User: The target is the trigger factor C-terminal domain-containing protein from Candidatus Saccharibacteria.

Target sequence: MFQLDDAFLQKIGIADWPPEARQRFVDNFRQVLELRVGTVLSDGLSEVQLNEFESFMNQDAAVITAWIDEHEPDYEEDEIYQSQRKAYEKAAEQRGVEVDQLALFADYAQLKWLTHNRPDYTTVVRETFEGLVDLAKADPQKFLTQEGLASIFQSSDAADGNTPDELEGGHPDPDVALAA

Starting antibody Fv, heavy chain (HC) and light chain (LC), each numbered sequentially: VH: EVQLQESGPSLVKPSQTLSLTCSVTGDSVANGPWSWIRKFPGNKLEYMGYITNKGKAKYHPSLKSRISITRDTSKNQHYLQLSSVTTEDTATYYCANRRLDYWGEGTLVTVSA VL: DIVLTQSPATLSVTPGDSVSLSCRASQSVSKFLHWYQQKSHESPRLLIKYANTLESGIPSRFSGSGSGTDFTLSINSVETEDFGMYFCQQNSTSRFTFGGGTKLEIK

Computed backbone of the complex, before any changes:
Amino acid sequence: MFQLDDAFLQKIGIADWPPEARQRFVDNFRQVLELRVGTVLSDGLSEVQLNEFESFMNQDAAVITAWIDEHEPDYEEDEIYQSQRKAYEKAAEQRGVEVDQLALFADYAQLKWLTHNRPDYTTVVRETFEGLVDLAKADPQKFLTQEGLASIFQSSDAADGNTPDELEGGHPDPDVALAA
Amino acid sequence: EVQLQESGPSLVKPSQTLSLTCSVTGDSVANGPWSWIRKFPGNKLEYMGYITNKGKAKYHPSLKSRISITRDTSKNQHYLQLSSVTTEDTATYYCANRRLDYWGEGTLVTVSA
Amino acid sequence: DIVLTQSPATLSVTPGDSVSLSCRASQSVSKFLHWYQQKSHESPRLLIKYANTLESGIPSRFSGSGSGTDFTLSINSVETEDFGMYFCQQNSTSRFTFGGGTKLEIK
């Protein structure tokens, strides 16, 4: 699992910042990472592909189940599905509710969709993260303001010059992807 | 538009193997998962199993040792075989796609001495 | 296997009546519950998918509701063509199951 913990903050050089500033940095770092990953991943995808992935994010049961039936008919034997289901079962038990099967299918479909449509997904996340770490080491203060965040988003090692993508928030959580 | 049609014998003797064919038109049998369902006297429906787009079959556990679902992509057909039948296997047999929105007309198979 | 229990087993009505058919699952199926109509000597016909979405070409007098374990198919102003069997079916797991059916018949 990828974590923005105390070791990460020491690596950036902000471990001694006030706790509120450290939390703002972490939240903003995650936000920029998600936006940059989404921009890179959406590059070169067709309108049909983008609409399909958005349907998964919106938990469209018909689109999700049709996709799983067509591309992942063995999902119950897939170790990834089994692991995700165990996590959902544990969370449901702790809250005293039933497993949210639609959310589980949506999460599974999003991850497997990337293996079919963007097999470089893990590399994109890692390279984007490493680039943001370099930027943060050079000027961590930029992560505290909206003007700084906008500058960081437009300043890209691999995806510069792009406007924010309509797929913003339409990609899997970078933490989930790096845990693989 | 997908169309499905079952064919095979209407009468089978106990202990024999029931063999049915589903002919697919409007799509390739290689493209989709395809299902077999049966309806017993008294209107009870049972999902028997399916064959995936990769050619792997999945079966209901109660039928596990007696059932075989296969396909022939050159004929655009898929098949049901159910061995060691008894009178309890008397039913109307349907083929369908996996999502069950396209069904064949069904074929009544009677198992009788 | 997930057991789907339909009630009533038989429902006798006069054309023009409004009716509700029940399907109860032995465990949550979320919204992965579908309704079928089957008339004598015909194949099942999909009416409602994903609990409440009307299939294309199905009259608007049919509607579905529910989530989790309790589901209802409603027919507003039954027509003579509506008499027959009604089944619920779940696909929340790869081992699909059907309810025992409700027969809708003329009084």
């Amino acid at each position: 699992m990828f974590q923005l913990d105390d070791a990460f903050l020491q690596k950036i050089g902000i471990a001694d910042w006030p706790p509120e500033a450290r939390q703002r940095f972490v939240d903003n770092f995650r936000q920029v990472l998600e936006l940059r990953v989404g921009t890179v991943l959406s590059d070169g995808l067709s309108e049909v592909q983008l609409n399909e992935f958005e349907s998964f994010m919106n938990q469209d049961a018909a689109v999700i189940t049709a996709w799983i039936d067509e591309h992942e008919p063995d999902y119950e034997e897939d170790e990834i599905y089994q692991s995700q289901r165990k996590a959902y079962e544990k969370a449901a038990e702790q809250r005293g509710v039933e497993v949210d099967q639609l959310a589980l299918f949506a999460d599974y479909a999003q991850l497997k969709w990337l293996t079919h449509n963007r097999p470089d997904y893990t590399t994109v996340v890692r390279e984007t993260f490493e680039g943001l770490v370099d930027l943060a080491k050079a000027d961590p203060q930029k992560f505290l303001t909206q003007e700084g965040l906008a500058s960081i988003f437009q300043s890209s090692d691999a995806a510069d010059g792009n406007t924010p993508d309509e797929l913003e928030g339409g990609h899997p959580d970078p933490d989930v992807a790096l845990a693989a | 538009e997908v169309q499905l049609q079952e064919s095979g014998p209407s009468l089978v003797k106990p202990s024999q193997t029931l063999s049915l064919t589903c002919s697919v038109t409007g799509d390739s049998v290689a493209n989709g998962p395809w299902s077999w369902i049966r309806k017993f006297p008294g209107n009870k429906l049972e999902y028997m199993g399916y064959i995936t787009n990769k050619g792997k079959a999945k079966y209901h556990p109660s039928l596990k040792s007696r059932i075989s679902i296969t396909r022939d992509t050159s004929k655009n057909q898929h098949y049901l075989q159910l061995s060691s039948v008894t009178t309890e296997d008397t039913a109307t047999y349907y083929c369908a796609n996996r999502r069950l929105d396209y069904w064949g007309e069904g074929t009544l198979v009677t198992v009788s001495a | 296997d997930i057991v789907l229990t339909q009630s009533p087993a038989t429902l006798s009505v006069t054309p023009g009546d409004s009716v509700s058919l029940s399907c109860r699952a032995s465990q949550s199926v979320s919204k992965f519950l579908h309704w079928y109509q089957q008339k004598s000597h015909e194949s099942p016909r999909l009416l409602i998918k994903y609990a409440n979405t009307l299939e294309s070409g199905i009259p608007s007098r049919f509607s579905g509701s529910g989530s989790g374990t309790d589901f209802t198919l409603s027919i507003n102003s039954v027509e003579t063509e509506d008499f027959g069997m009604y089944f619920c079916q779940q696909n929340s797991t790869s081992r699909f199951t059907f309810g025992g059916g409700t027969k809708l018949e003329i009084k």

Advisor: Every structure and binding outcome here comes from computation, not from experiment.

User: What does HC Y50P + N53F do?

Advisor: The predicted effect is strongly negative. In CDR-H2, Tyr50 only grazes target Pro73, and Asn53 target Glu70. The variant has no reliable binding pose. Proline could distort the backbone and phenylalanine could crowd the site, but their effects cannot be separated.

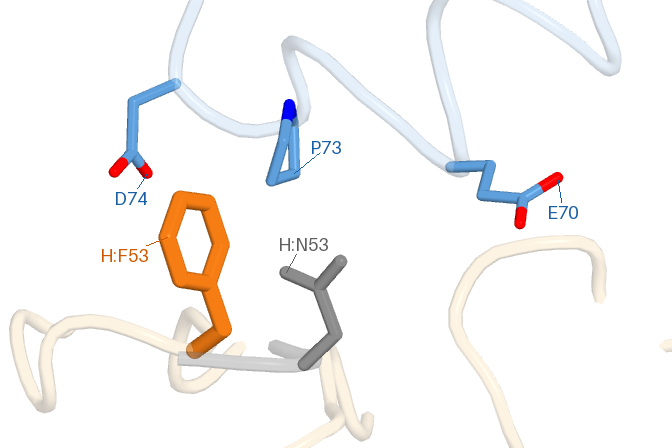
HC N53F, with the old side chain in gray, the new one in orange, and target Glu70, Pro73 and Asp74 in blue. Dashes in these pictures mark polar contacts in a single prediction; the text goes by what most predictions agree on, which may be fewer bonds.

User: And HC R99P?

Advisor: This replacement is predicted to be neutral, so the parent sequence stays. Arg99 in CDR-H3 only brushes target Ala66, and proline makes no consistent contact, so there is probably little to lose.

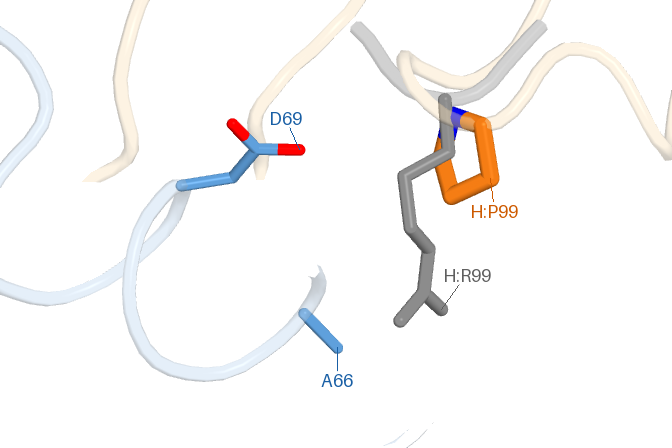
HC R99P near target Ala66 and Asp69.

User: How does LC S94T fare?

Advisor: It comes out far behind in the prediction. Ser94 in CDR-L3 hydrogen-bonds through its backbone to target Tyr75 and Glu76, and its side chain also bonds to Glu76. Threonine keeps the hydroxyl, yet the complex cannot be modelled confidently. Its extra methyl group may not fit this close polar arrangement.

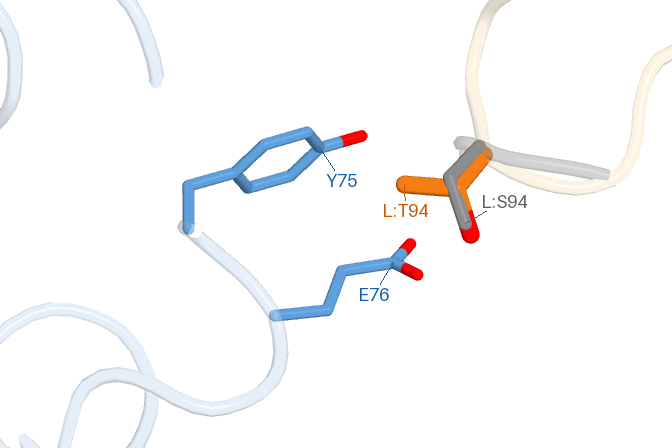
LC S94T, overlaid on the parent's pose, with target Tyr75 and Glu76.

User: What about LC S28G?

Advisor: It is predicted to boost binding, and this design becomes the parent sequence. Ser28 in CDR-L1 rests against target Glu98, whereas Gly28 hydrogen-bonds to it through the backbone. Glycine's small size and flexibility plausibly let the main chain approach this target loop.

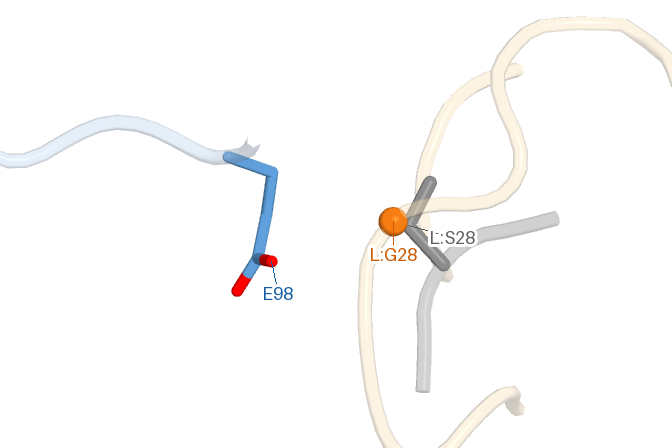
LC S28G beside target Glu98.

User: What happens with LC F32I + S94K?

Advisor: The pair is predicted to be highly deleterious. Phe32 in CDR-L1 lies against target Ala61, Thr65, Gln101, Leu102 and Phe105, a largely nonpolar helical patch, while Ser94 bonds to target Tyr75 and Glu76. No dependable pose remains. Position 94 has already proved sensitive, so isoleucine cannot be singled out.

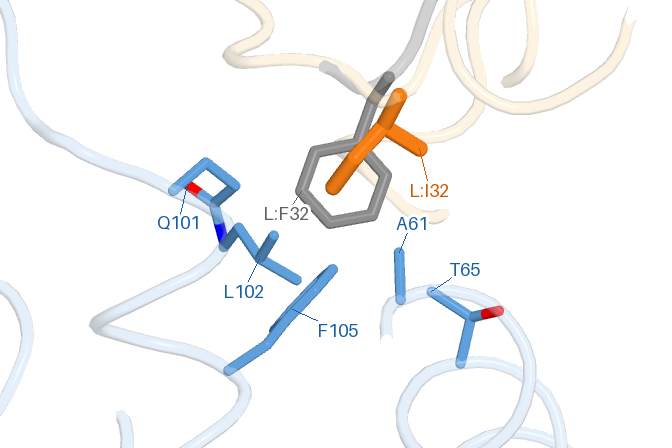
LC F32I with target Ala61, Thr65, Gln101, Leu102 and Phe105.

User: And HC N53W + LC G28H?

Advisor: This design falls far behind in the prediction. In the parent sequence, HC Asn53 hydrogen-bonds to the backbone of target Glu70, and the LC Gly28 backbone to target Glu98. With bulky rings at both positions, the binder's placement becomes uncertain. Either ring might obstruct a close approach.

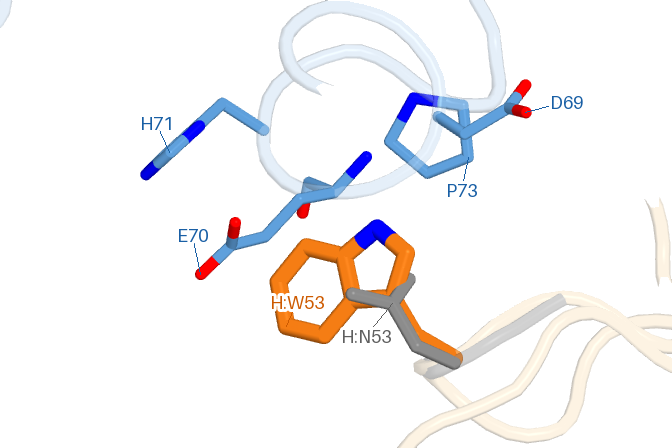
HC N53W, overlaid on the parent's pose, with target Asp69, Glu70, His71 and Pro73.

User: What does LC S30T do?

Advisor: It is predicted to diminish binding sharply. Ser30 in CDR-L1 hydrogen-bonds to the backbone of target Leu102, and the threonine variant yields no trustworthy pose. As at LC position 94, a branched side chain may be too wide where serine fits.

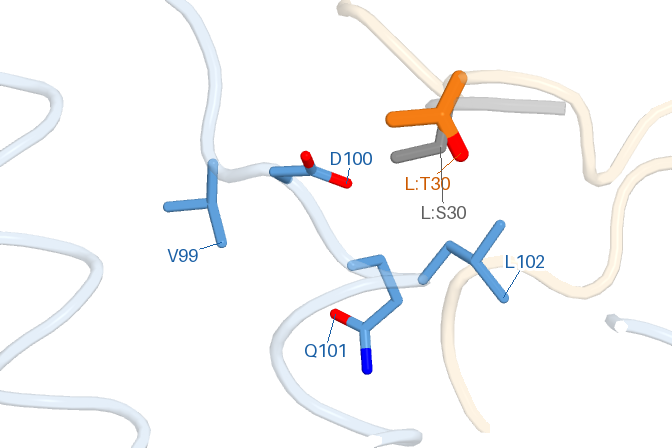
LC S30T with target Val99, Asp100, Gln101 and Leu102.

User: How about LC Y50N?

Advisor: The predicted effect is negative. Tyr50 in CDR-L2 sits against target Ala61 and Ala62 and hydrogen-bonds to target Thr65. Asparagine keeps the alanine contacts but loses that bond, probably because it is too short. The bond from LC Gly28 to target Glu98 also disappears.

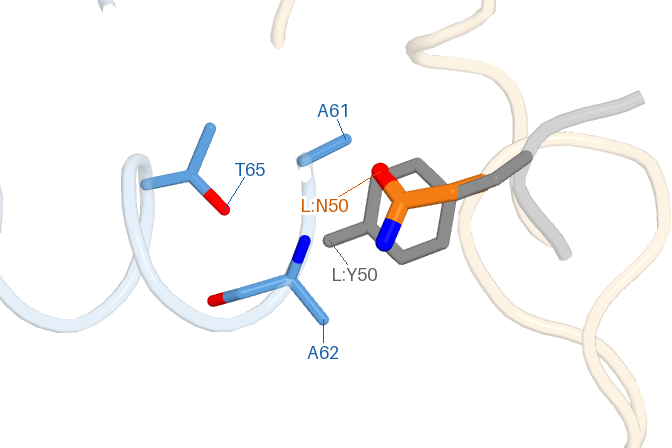
LC Y50N with target Ala61, Ala62 and Thr65.

User: And HC P33L?

Advisor: It is predicted to be beneficial and is carried into the parent sequence. Pro33 in CDR-H1 hardly reaches target Asp69, while leucine settles against it, suggesting that the longer side chain fills a gap. HC Lys58 also gains a hydrogen bond to the backbone of target Pro73.

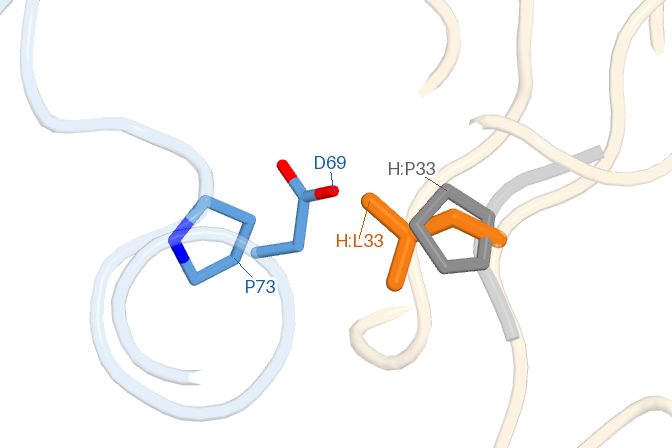
HC P33L near target Asp69 and Pro73.

User: What comes of HC N53T + LC F32L?

Advisor: The pair comes out ahead in the prediction, and both replacements join the parent sequence. Where HC Asn53 bonded only to the backbone of target Glu70, Thr53 nestles against that residue and bonds to it through both backbone and side chain. LC Leu32 retains target Gln101 and Phe105 but gives up phenylalanine's other contacts.

The HC contacts shift too. Leu33 reaches target Glu70, and Tyr50 leans on target Asp69 and bonds to its backbone, while Thr52, Lys54 and Lys58 lose interactions with target Pro73. The closer fit around Asp69 and Glu70 may explain the gain, but neither replacement can be credited alone.

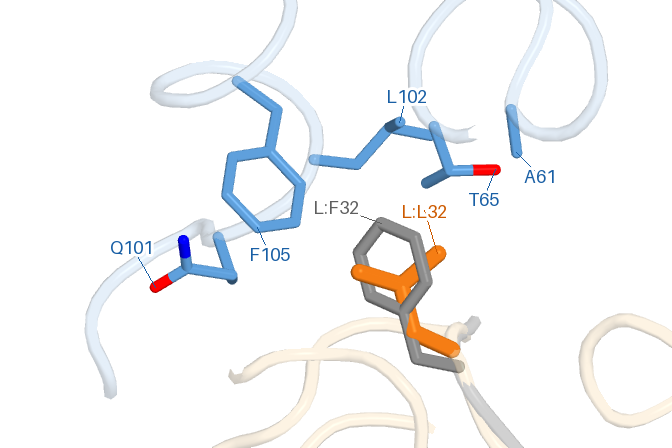
LC F32L with target Ala61, Thr65, Gln101, Leu102 and Phe105.

User: What about LC L32V?

Advisor: Valine is predicted to diminish binding. It loses leucine's contacts with target Gln101 and Phe105 and only skims target Ala61, so it seems too short for this patch. Its CDR-L1 neighbors loosen as well: Gly28, Ser30 and Lys31 lose interactions with target Glu98, Gln101 and Leu102, respectively.

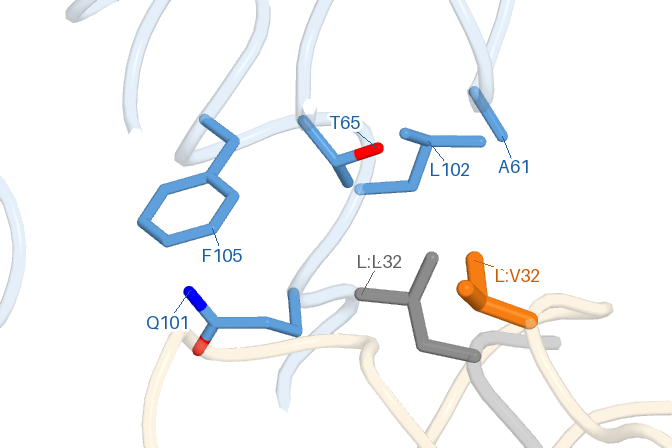
LC L32V with target Ala61, Thr65, Gln101, Leu102 and Phe105.

User: And HC K56W + LC L32Q?

Advisor: The predicted effect is large and negative. HC Lys56 in CDR-H2 lies along target Pro73 and forms a salt bridge with target Asp74, whereas tryptophan finds no stable contact. LC Gln32 only glances off the patch that leucine occupied. HC Thr52 also loses target Glu70, and LC Ser30 and Lys31 lose target Asp100 and Leu102. The missing charge, the added polarity at position 32, or both could be responsible.

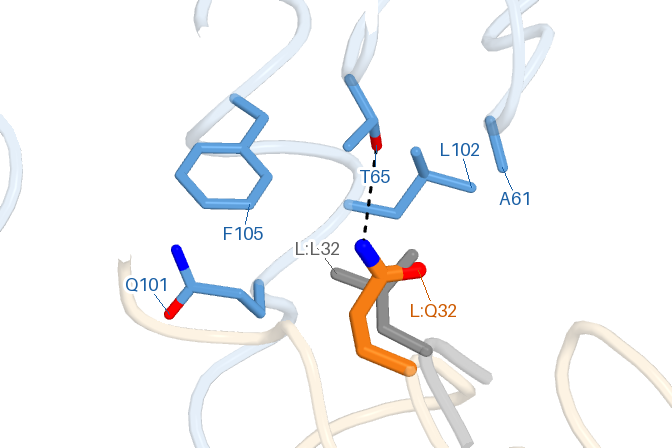
LC L32Q with target Ala61, Thr65, Gln101, Leu102 and Phe105.

User: How does HC K58H do?

Advisor: It comes out level in the prediction and is not kept. Lys58 in CDR-H2 touches target Pro73 and forms salt bridges with target Asp74 and Glu77. Histidine still touches Pro73 and hydrogen-bonds to its backbone and to Asp74, which apparently makes up for the lost bridges.

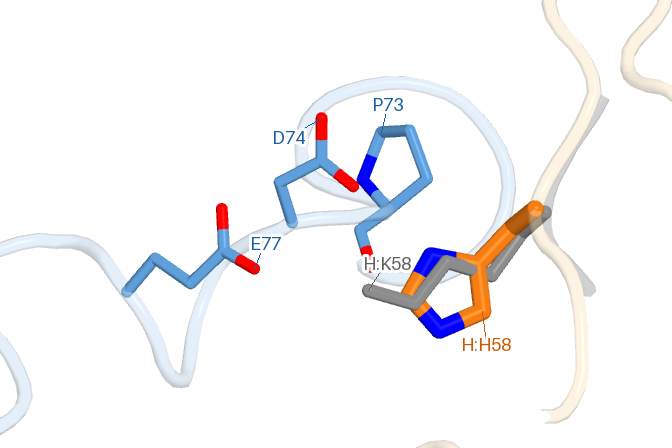
HC K58H with target Pro73, Asp74 and Glu77.

User: What does LC Y50N do in the current parent sequence?

Advisor: Here it is predicted to be neutral, and tyrosine stays. Tyr50 now contacts target Ala61 and Ala62 without bonding to Thr65, and asparagine merely loosens those contacts. The earlier penalty may have depended on that hydrogen bond, showing how a replacement's cost can change with its background.

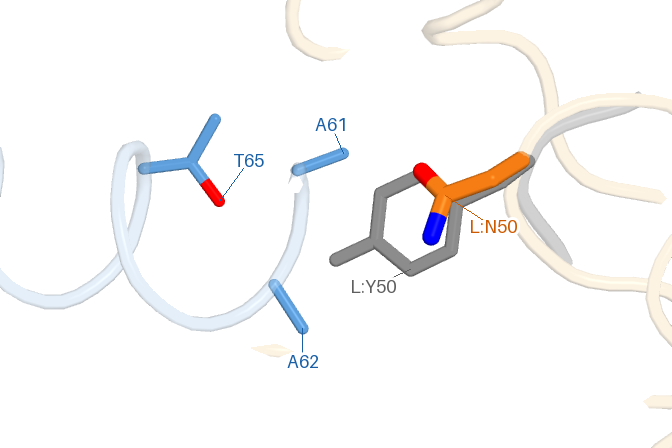
LC Y50N with target Ala61, Ala62 and Thr65.

User: And HC R98K?

Advisor: It is predicted to be deleterious. Both residues at this CDR-H3 position lie against target Asp69 and form a salt bridge with it, so the difference seems to arise nearby. HC Leu33 loses target Glu70, and HC Tyr50 loses its hold on Asp69. Meanwhile, HC Thr52 regains target Pro73 and LC Tyr50 its bond to target Thr65, apparently without compensating. Arginine's broader charged group may better support the surrounding fit.

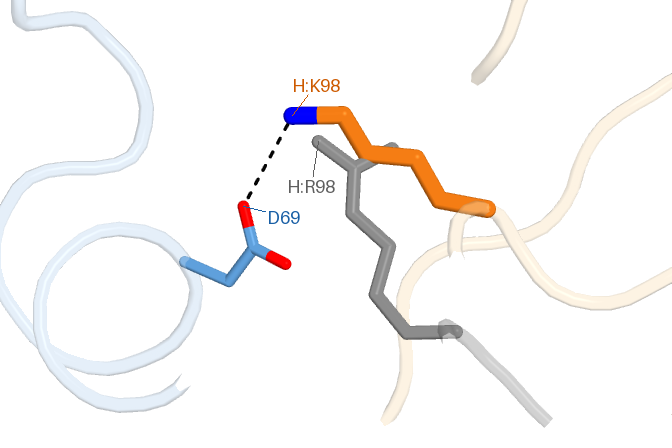
HC R98K beside target Asp69.

User: Which design is best overall, and what does this target want from a binder?

Advisor: The best design carries HC P33L + N53T and LC S28G + F32L. It comes out far ahead of the start in the prediction, with a confidently modelled interface.

Its sequence: VH: EVQLQESGPSLVKPSQTLSLTCSVTGDSVANGLWSWIRKFPGNKLEYMGYITTKGKAKYHPSLKSRISITRDTSKNQHYLQLSSVTTEDTATYYCANRRLDYWGEGTLVTVSA VL: DIVLTQSPATLSVTPGDSVSLSCRASQGVSKLLHWYQQKSHESPRLLIKYANTLESGIPSRFSGSGSGTDFTLSINSVETEDFGMYFCQQNSTSRFTFGGGTKLEIK

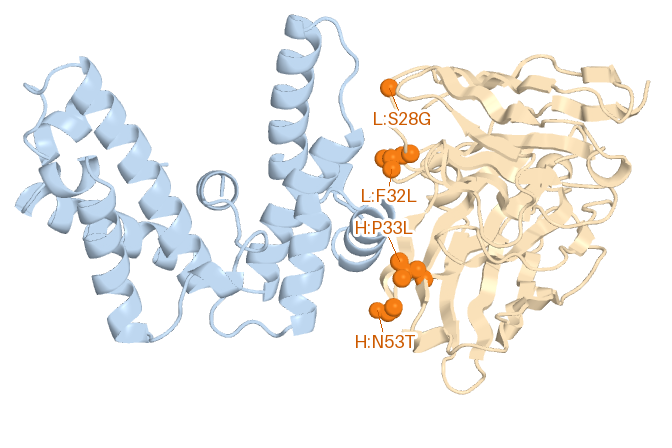
The whole final complex, with the target in pale blue, the binder in pale orange, and side chains that differ from the start as orange spheres.

The predictions favor a heavy chain fitted closely to the target's acidic stretch. Around target Asp69 and Glu70, that means leucine at HC 33 for packing, tyrosine at 50 and threonine at 53 for hydrogen bonds, and arginine rather than lysine at 98. Target Asp74 and Glu77 are met by HC Lys56 and Lys58, though a hydrogen-bonding histidine does about as well at 58.

On the light chain, they favor small residues where the approach is close: glycine at 28 by target Glu98, serine at 30 by target Asp100 to Leu102, and serine at 94 by target Tyr75 and Glu76. LC 32 suits a nonpolar side chain long enough to reach target Gln101 and Phe105, such as leucine. HC 99 appears tolerant, as does LC 50 when it has no bond to target Thr65.

They argue against threonine at LC 30 or 94 and valine at LC 32. Aromatic residues at HC 53 or 56, proline at HC 50, histidine at LC 28, isoleucine or glutamine at LC 32, and lysine at LC 94 are also suspect, though each appears only alongside another replacement.